Designing a nanobody against a DUF488 family protein

The target, a DUF488 family protein from Gammaproteobacteria: MKHKIAIKWIYAAKDEQDGTRILVDRILPHGRDLHDLGVHTWYQQASPSTALKRQLTKGQLDWKNFAHSYREELHQQPKKLLALMEVAEQGNLTLLTADREPEQSWLPLLKDLLEARIKNIATSRSSH

The starting nanobody: EVQLVESGGGLVQAGGSLRLSCVASGITGKLKRVAWYRQPPGNERDWVATIIYSLISYADSVKGRFTVSRDNAKNTLYLQMNSLEPEDTATYYCWDGPRKIWGQGTLVTVSS

The two are predicted to dock like this:
Amino acid sequence: MKHKIAIKWIYAAKDEQDGTRILVDRILPHGRDLHDLGVHTWYQQASPSTALKRQLTKGQLDWKNFAHSYREELHQQPKKLLALMEVAEQGNLTLLTADREPEQSWLPLLKDLLEARIKNIATSRSSH
Amino acid sequence: EVQLVESGGGLVQAGGSLRLSCVASGITGKLKRVAWYRQPPGNERDWVATIIYSLISYADSVKGRFTVSRDNAKNTLYLQMNSLEPEDTATYYCWDGPRKIWGQGTLVTVSS
Repeated sequence: MKHKIAIKWIYAAKDEQDGTRILVDRILPHGRDLHDLGVHTWYQQASPSTALKRQLTKGQLDWKNFAHSYREELHQQPKKLLALMEVAEQGNLTLLTADREPEQSWLPLLKDLLEARIKNIATSRSSH
Repeated sequence: EVQLVESGGGLVQAGGSLRLSCVASGITGKLKRVAWYRQPPGNERDWVATIIYSLISYADSVKGRFTVSRDNAKNTLYLQMNSLEPEDTATYYCWDGPRKIWGQGTLVTVSS
């Protein structure tokens, strides 16, 4: 990939290398603050479903099964990833979350899936 | 030198529709990362909708009623507003992210 996909806490220091800054949480903490926080938009469509997150919080799923189910949710709705992939192809993309510890959240799963899908498409285009 | 000019605001009855336009002039490129915001009377400016390349996002309060679109040939951003409610009364602004400029705003008043 020519461009980077990064993960940040929404209140972490902004950097020009962040590129397009997209809040990906399902719940918008402060809609009126997007401009002031340098958030280019809120895009919740790629977040885990409310039902899936509830199962994890209640201890009905461990992390491994949560990650599997989340990947399946996105696999069944590929257009939700394609929009983020286009942004990442045009420049750097920073996925933002209100979770103070972004690297211990679900965001690495999204990042890894985006990177894998972009690499897979690039390999397929080269074979054609 | 780059300017964004909104138009299409006005008085409309609840349940009605309006289409807002935002025309960019003096630009040397295309509108790539653009948004609509609105400021209700006496309140802070709220985010409404955004287009980033092909990614389109809406605030929950307008989903299903508002549609944002862009015409690159005319450097124009649109906001189609259907099923308008009195709570939609606001001055509507377009925003160009890369250039960090606002339009002047167009007033939408929805009467009951």

Residues are numbered sequentially along each chain, not by an antibody scheme. Every structure here is predicted, and every verdict on binding is computed from those structures rather than measured.

The site centres on a target loop, H40 to Y43, flanked by helical residues: L34 and H35 in one patch, A83, E86, V87 and Q90 in another. The binder's CDR2 meets the loop and the second patch. Its framework W47 rests on target L34 and W42, while its Y37, W95 and W102 gather around target H35. Each mutant carries replacements in the binder and is compared with the baseline, the best design so far.

1. Is predicted binding diminished in the R33Y+S57V mutant? Result: Yes, diminished. In the baseline, R33 of CDR1 only grazes target G19, T20 and H40, while S57 of CDR2 hydrogen-bonds to the backbone of target W42. Valine has no hydroxyl for that bond, but the mutant has no reliable pose, and neither replacement can be blamed alone.

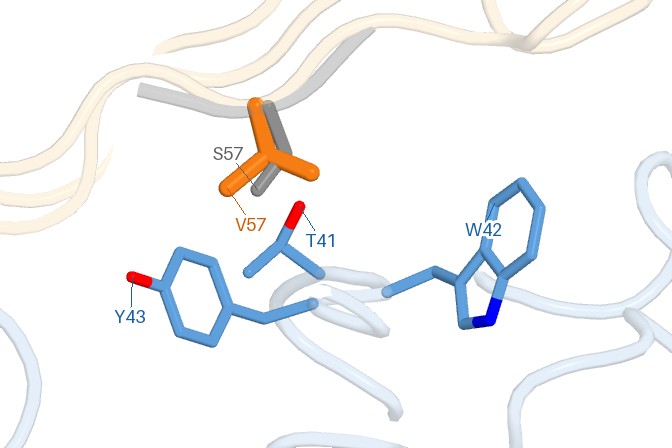
S57V laid onto the baseline pose, with the old side chain gray, the new one orange, and target T41, W42 and Y43 blue. Dashes in these pictures mark polar contacts in a single prediction; some don't hold up in repeat predictions, and the text doesn't count them.

2. Suppose you are thinking of ordering L55I. Should it bind better or worse than the baseline? Result: Worse; predicted binding drops. L55 in CDR2 lies against target Y43, A83 and V87, and the mutant cannot be placed with confidence. Isoleucine branches nearer the backbone, which may fit poorly among its present neighbours.

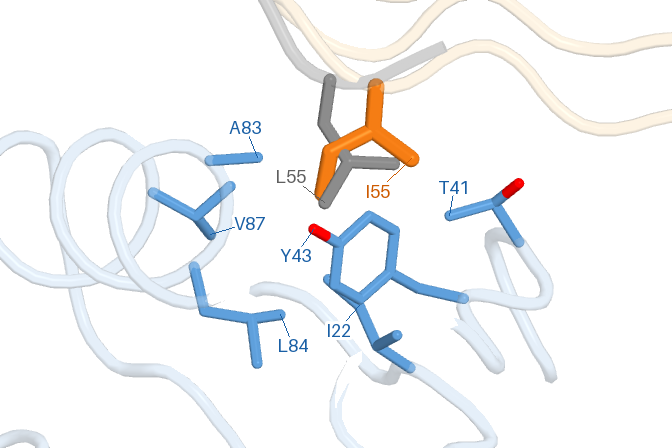
L55I with target T41, Y43, A83 and V87.

3. Is Y53S expected to be worse at binding than the baseline? Result: No, it is about equivalent. The CDR2 tyrosine leans on target E86, V87 and Q90, whereas serine hydrogen-bonds to Q90. Binder R33 gains packing on target H40, and binder S54 loses its backbone hydrogen bond to target E86. Gains and losses may cancel, and the baseline keeps Y53.

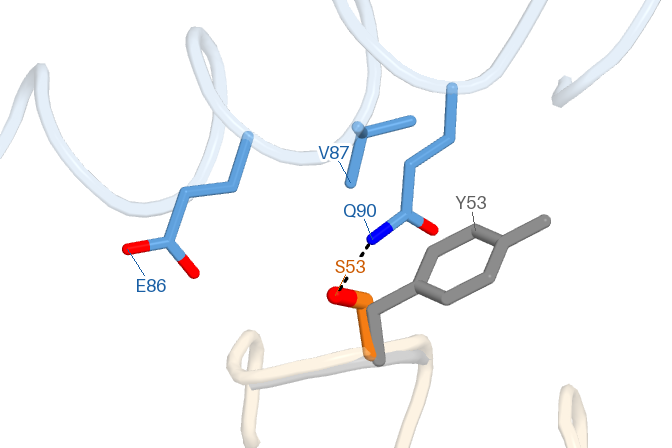
Y53S with target E86, V87 and Q90.

4. Would the nanobody bind better or worse after R33K+S57L? Result: Worse, by prediction. Lysine preserves the charge at binder position 33, but leucine cannot reproduce serine's bond to the target W42 backbone. That loss is a plausible cause, though no dependable pose emerges to confirm it.

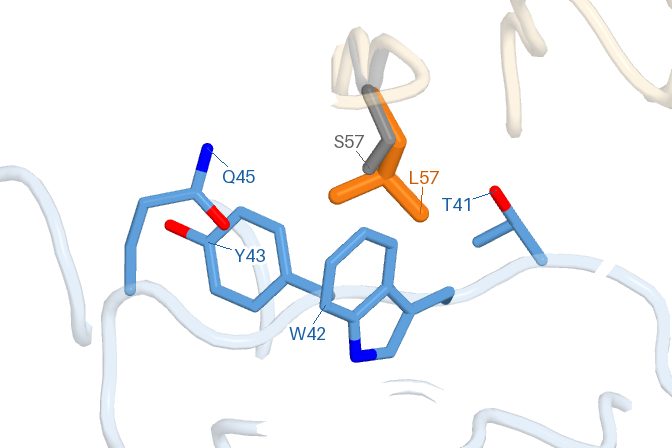
S57L laid onto the baseline pose, beside target T41, W42 and Y43.

5. Does W95T diminish modelled binding? Result: Yes, it does. W95 in CDR3 sits against target H35, and the mutant's placement is uncertain. Threonine is probably too small to replace the broad ring that meets the histidine.

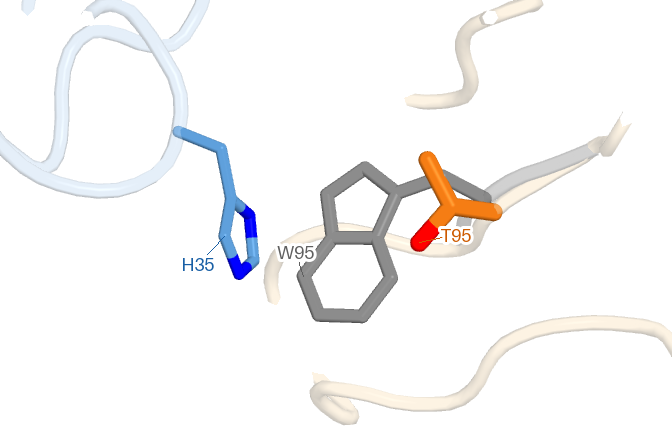
W95T laid onto the baseline pose, beside target H35.

6. If you ordered L55F, should you expect better or worse binding? Result: Worse; computed binding falls. No trustworthy pose shows the new contacts, but a rigid ring may be too bulky for leucine's place among target Y43, A83 and V87.

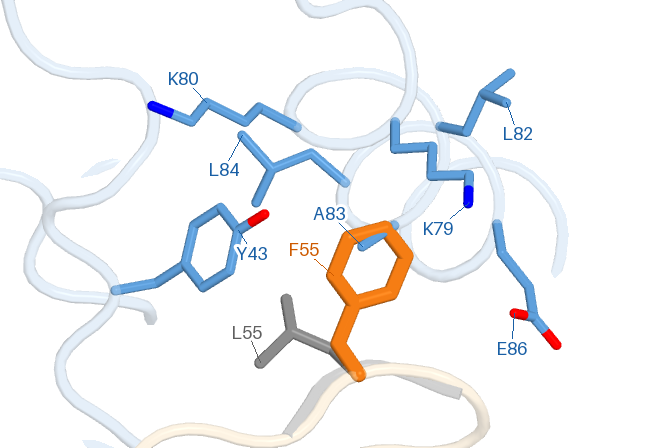
L55F laid onto the baseline pose, near target Y43, A83, L84 and E86.

7. Is R33S+I52L a poorer binder than the baseline? Result: Yes, it is predicted to be poorer. Binder I52, in CDR2, touches target T20, H40 and T41, and binder R33 brushes the same area. Shortening one side chain and reshaping the other may loosen this patch, but the mutant's contacts are unresolved.

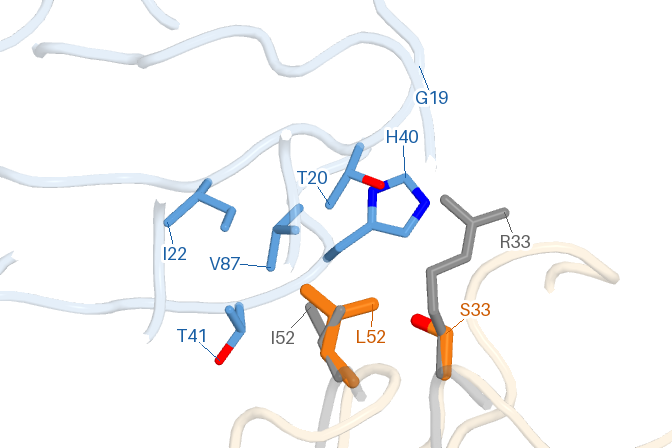
R33S+I52L with target G19, T20, H40 and T41.

8. Would binding be better or worse after K30S? Result: Better, in the prediction. Neither lysine nor serine at this CDR1 position keeps a steady contact with the target, so the contacts do not explain the gain. K30S joins the baseline.

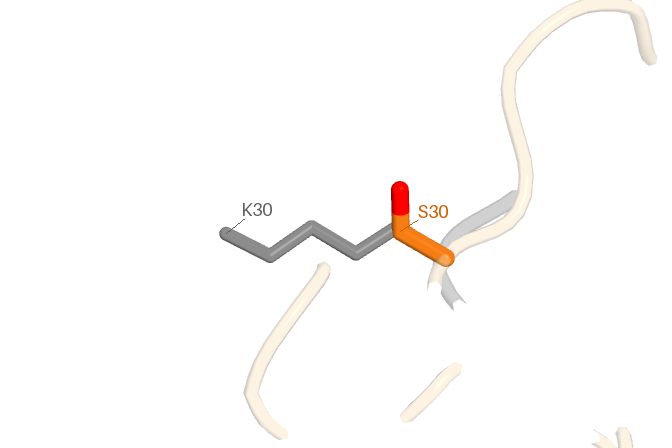
K30S, with no target residue close enough to be drawn.

9. Is predicted binding diminished in I52V+L55I? Result: No; it is greatly enhanced, and both replacements are carried forward. Binder V52 keeps target H40 and T41 but releases T20. Binder I55 keeps target Y43 and A83 and trades V87 for T41, while binder D60 leaves target W42. Recall that L55I alone does worse. Perhaps the smaller valine lets isoleucine settle toward the target loop, but I52V is never tried alone, and S30 is now present too.

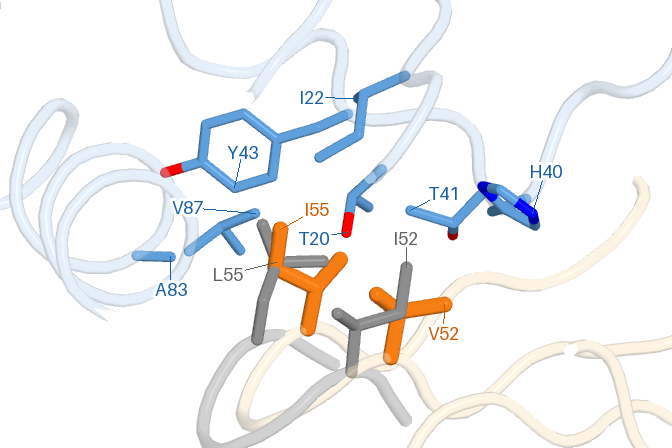
I52V+L55I with target T20, H40, T41, Y43, A83 and V87.

10. You are weighing an order for R33N+I55F. Does it bind better or worse than the baseline? Result: Far worse; predicted binding drops sharply. Binder R33 by now rests on target T20 and H40, and binder I55 on target T41, Y43 and A83. Asparagine may lack the reach and phenylalanine may crowd its neighbours, though the mutant yields no credible pose.

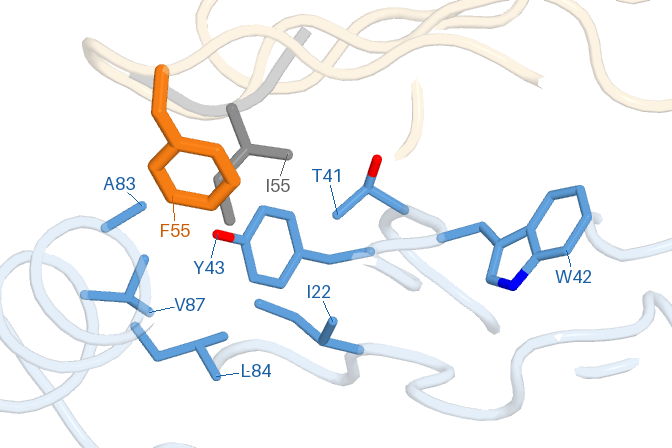
I55F with target T41, Y43, A83 and V87.

11. Is S57M worse at binding than the baseline? Result: Yes, it is computed to be much worse. This time binder S57 is replaced alone, and no convincing pose remains. The likely cost is its hydrogen bond to the target W42 backbone, the room a longer side chain needs, or both.

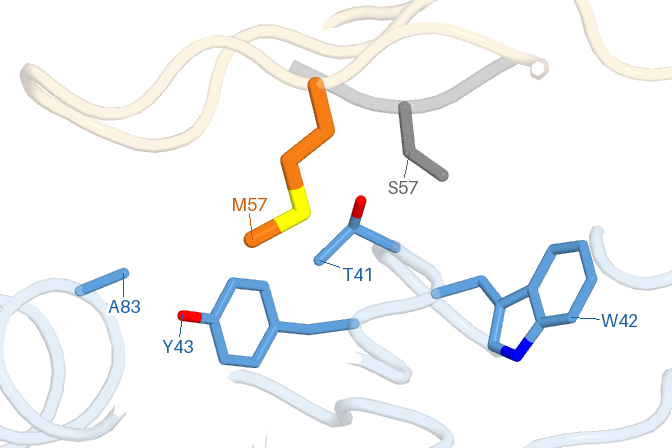
S57M with target T41, W42, Y43 and A83.

12. Would the nanobody bind better or worse after S57L alone? Result: Much worse, as modelled. Its placement is again uncertain. Like methionine, leucine brings nonpolar bulk where serine offers a hydroxyl to the target W42 backbone, which suggests that this spot needs a small, polar side chain.

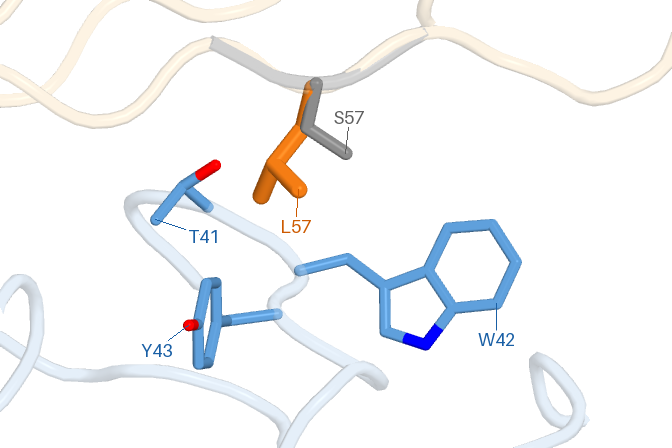
S57L laid onto the baseline pose, beside target T41, W42 and Y43.

13. Does T50M diminish predicted binding? Result: Yes, greatly. T50 in CDR2 both touches and hydrogen-bonds to target T41; methionine keeps the touch and reaches target L34, but loses the bond. Binder R33 and S57 gain hydrogen bonds to target H40 and T41 respectively, while binder Y37 loses one to the target H35 backbone. The new contacts apparently do not make up for those lost.

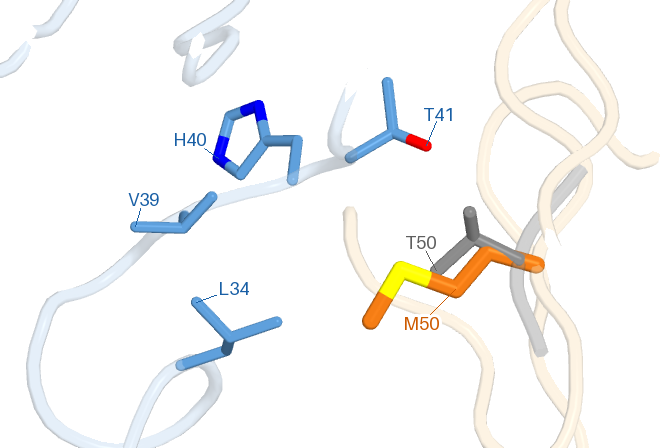
T50M with target L34, V39, H40 and T41.

14. Before ordering V52L+S57R, would you expect better or worse binding? Result: Far worse; modelled binding falls steeply. Leucine enlarges the side chain facing target H40 and T41, and arginine replaces the serine bonded to target W42. Either could crowd the loop, and there is no reliable pose to tell which.

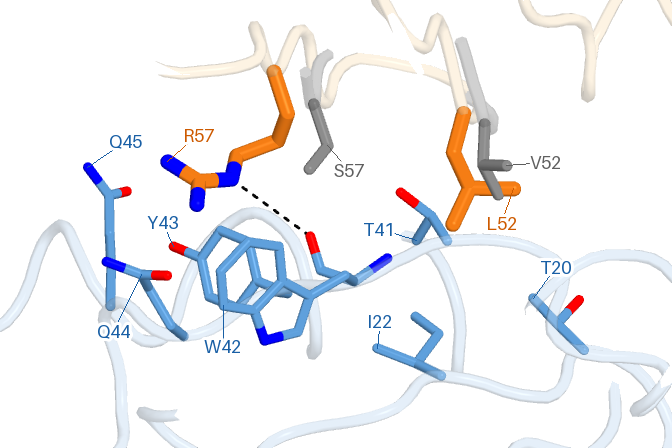
V52L+S57R with target T20, T41, W42 and Y43.

15. Is G97A worse at binding than the baseline? Result: No, it is predicted to be better. Glycine at this CDR3 position has no lasting target contact, whereas alanine's methyl group meets target H40. That packing, and perhaps a stiffer CDR3, may explain the gain. G97A joins the baseline.

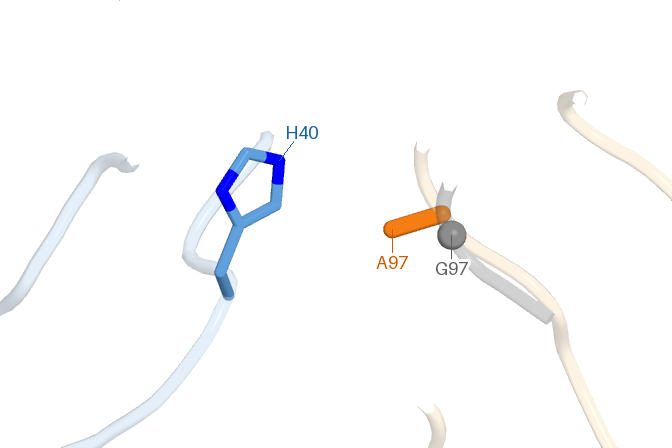
G97A with target H40.

16. Would binding be better or worse after S54G+I55P? Result: Far worse, by prediction. Glycine removes the hydroxyl that bonds to target E86, and proline replaces the isoleucine lying on target T41, Y43 and A83. Both could also reshape the CDR2 backbone, but the mutant's pose is too uncertain to say.

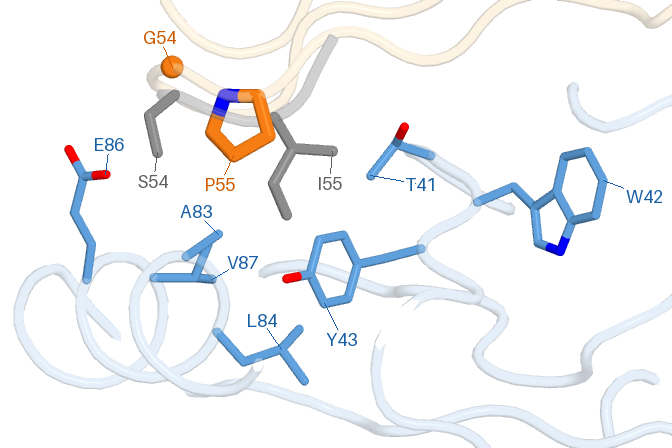
S54G+I55P laid onto the baseline pose, near target T41, Y43, A83 and E86.

The best design, K30S+I52V+L55I+G97A, has a confidently modelled interface and is predicted to bind far better than the start: EVQLVESGGGLVQAGGSLRLSCVASGITGSLKRVAWYRQPPGNERDWVATIVYSIISYADSVKGRFTVSRDNAKNTLYLQMNSLEPEDTATYYCWDAPRKIWGQGTLVTVSS

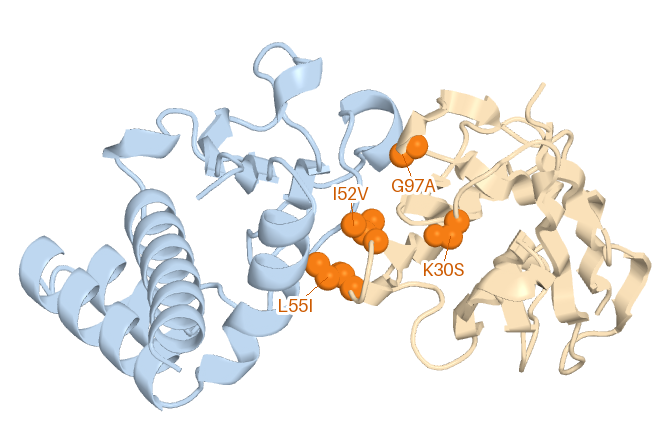
The final complex, with the target pale blue, the binder pale orange and the side chains that differ from the start as orange spheres.

So what does this target want? Along its H40 to Y43 loop, the predictions favor compact side chains: hydroxyls at binder T50 and S57 to bond with target T41 and the W42 backbone, and modest nonpolar groups at binder V52, I55 and A97. I55 is favored in the company of V52 and S30, not on its own. The preference for S30 has no contact to explain it.

Around target H35, the predictions favor keeping binder W95, alongside the untested Y37 and W102. In the final model, binder W47 also covers target L28, L34 and W42, binder R33 and S54 hydrogen-bond to target T20 and E86 respectively, and binder K100 forms a salt bridge with target E16, though no mutant isolates these contributions. Binder position 53 accepts either tyrosine or serine. The predictions argue against trading the hydroxyls at binder positions 50 and 57 for bulk, placing phenylalanine at 55, or shrinking W95 to threonine.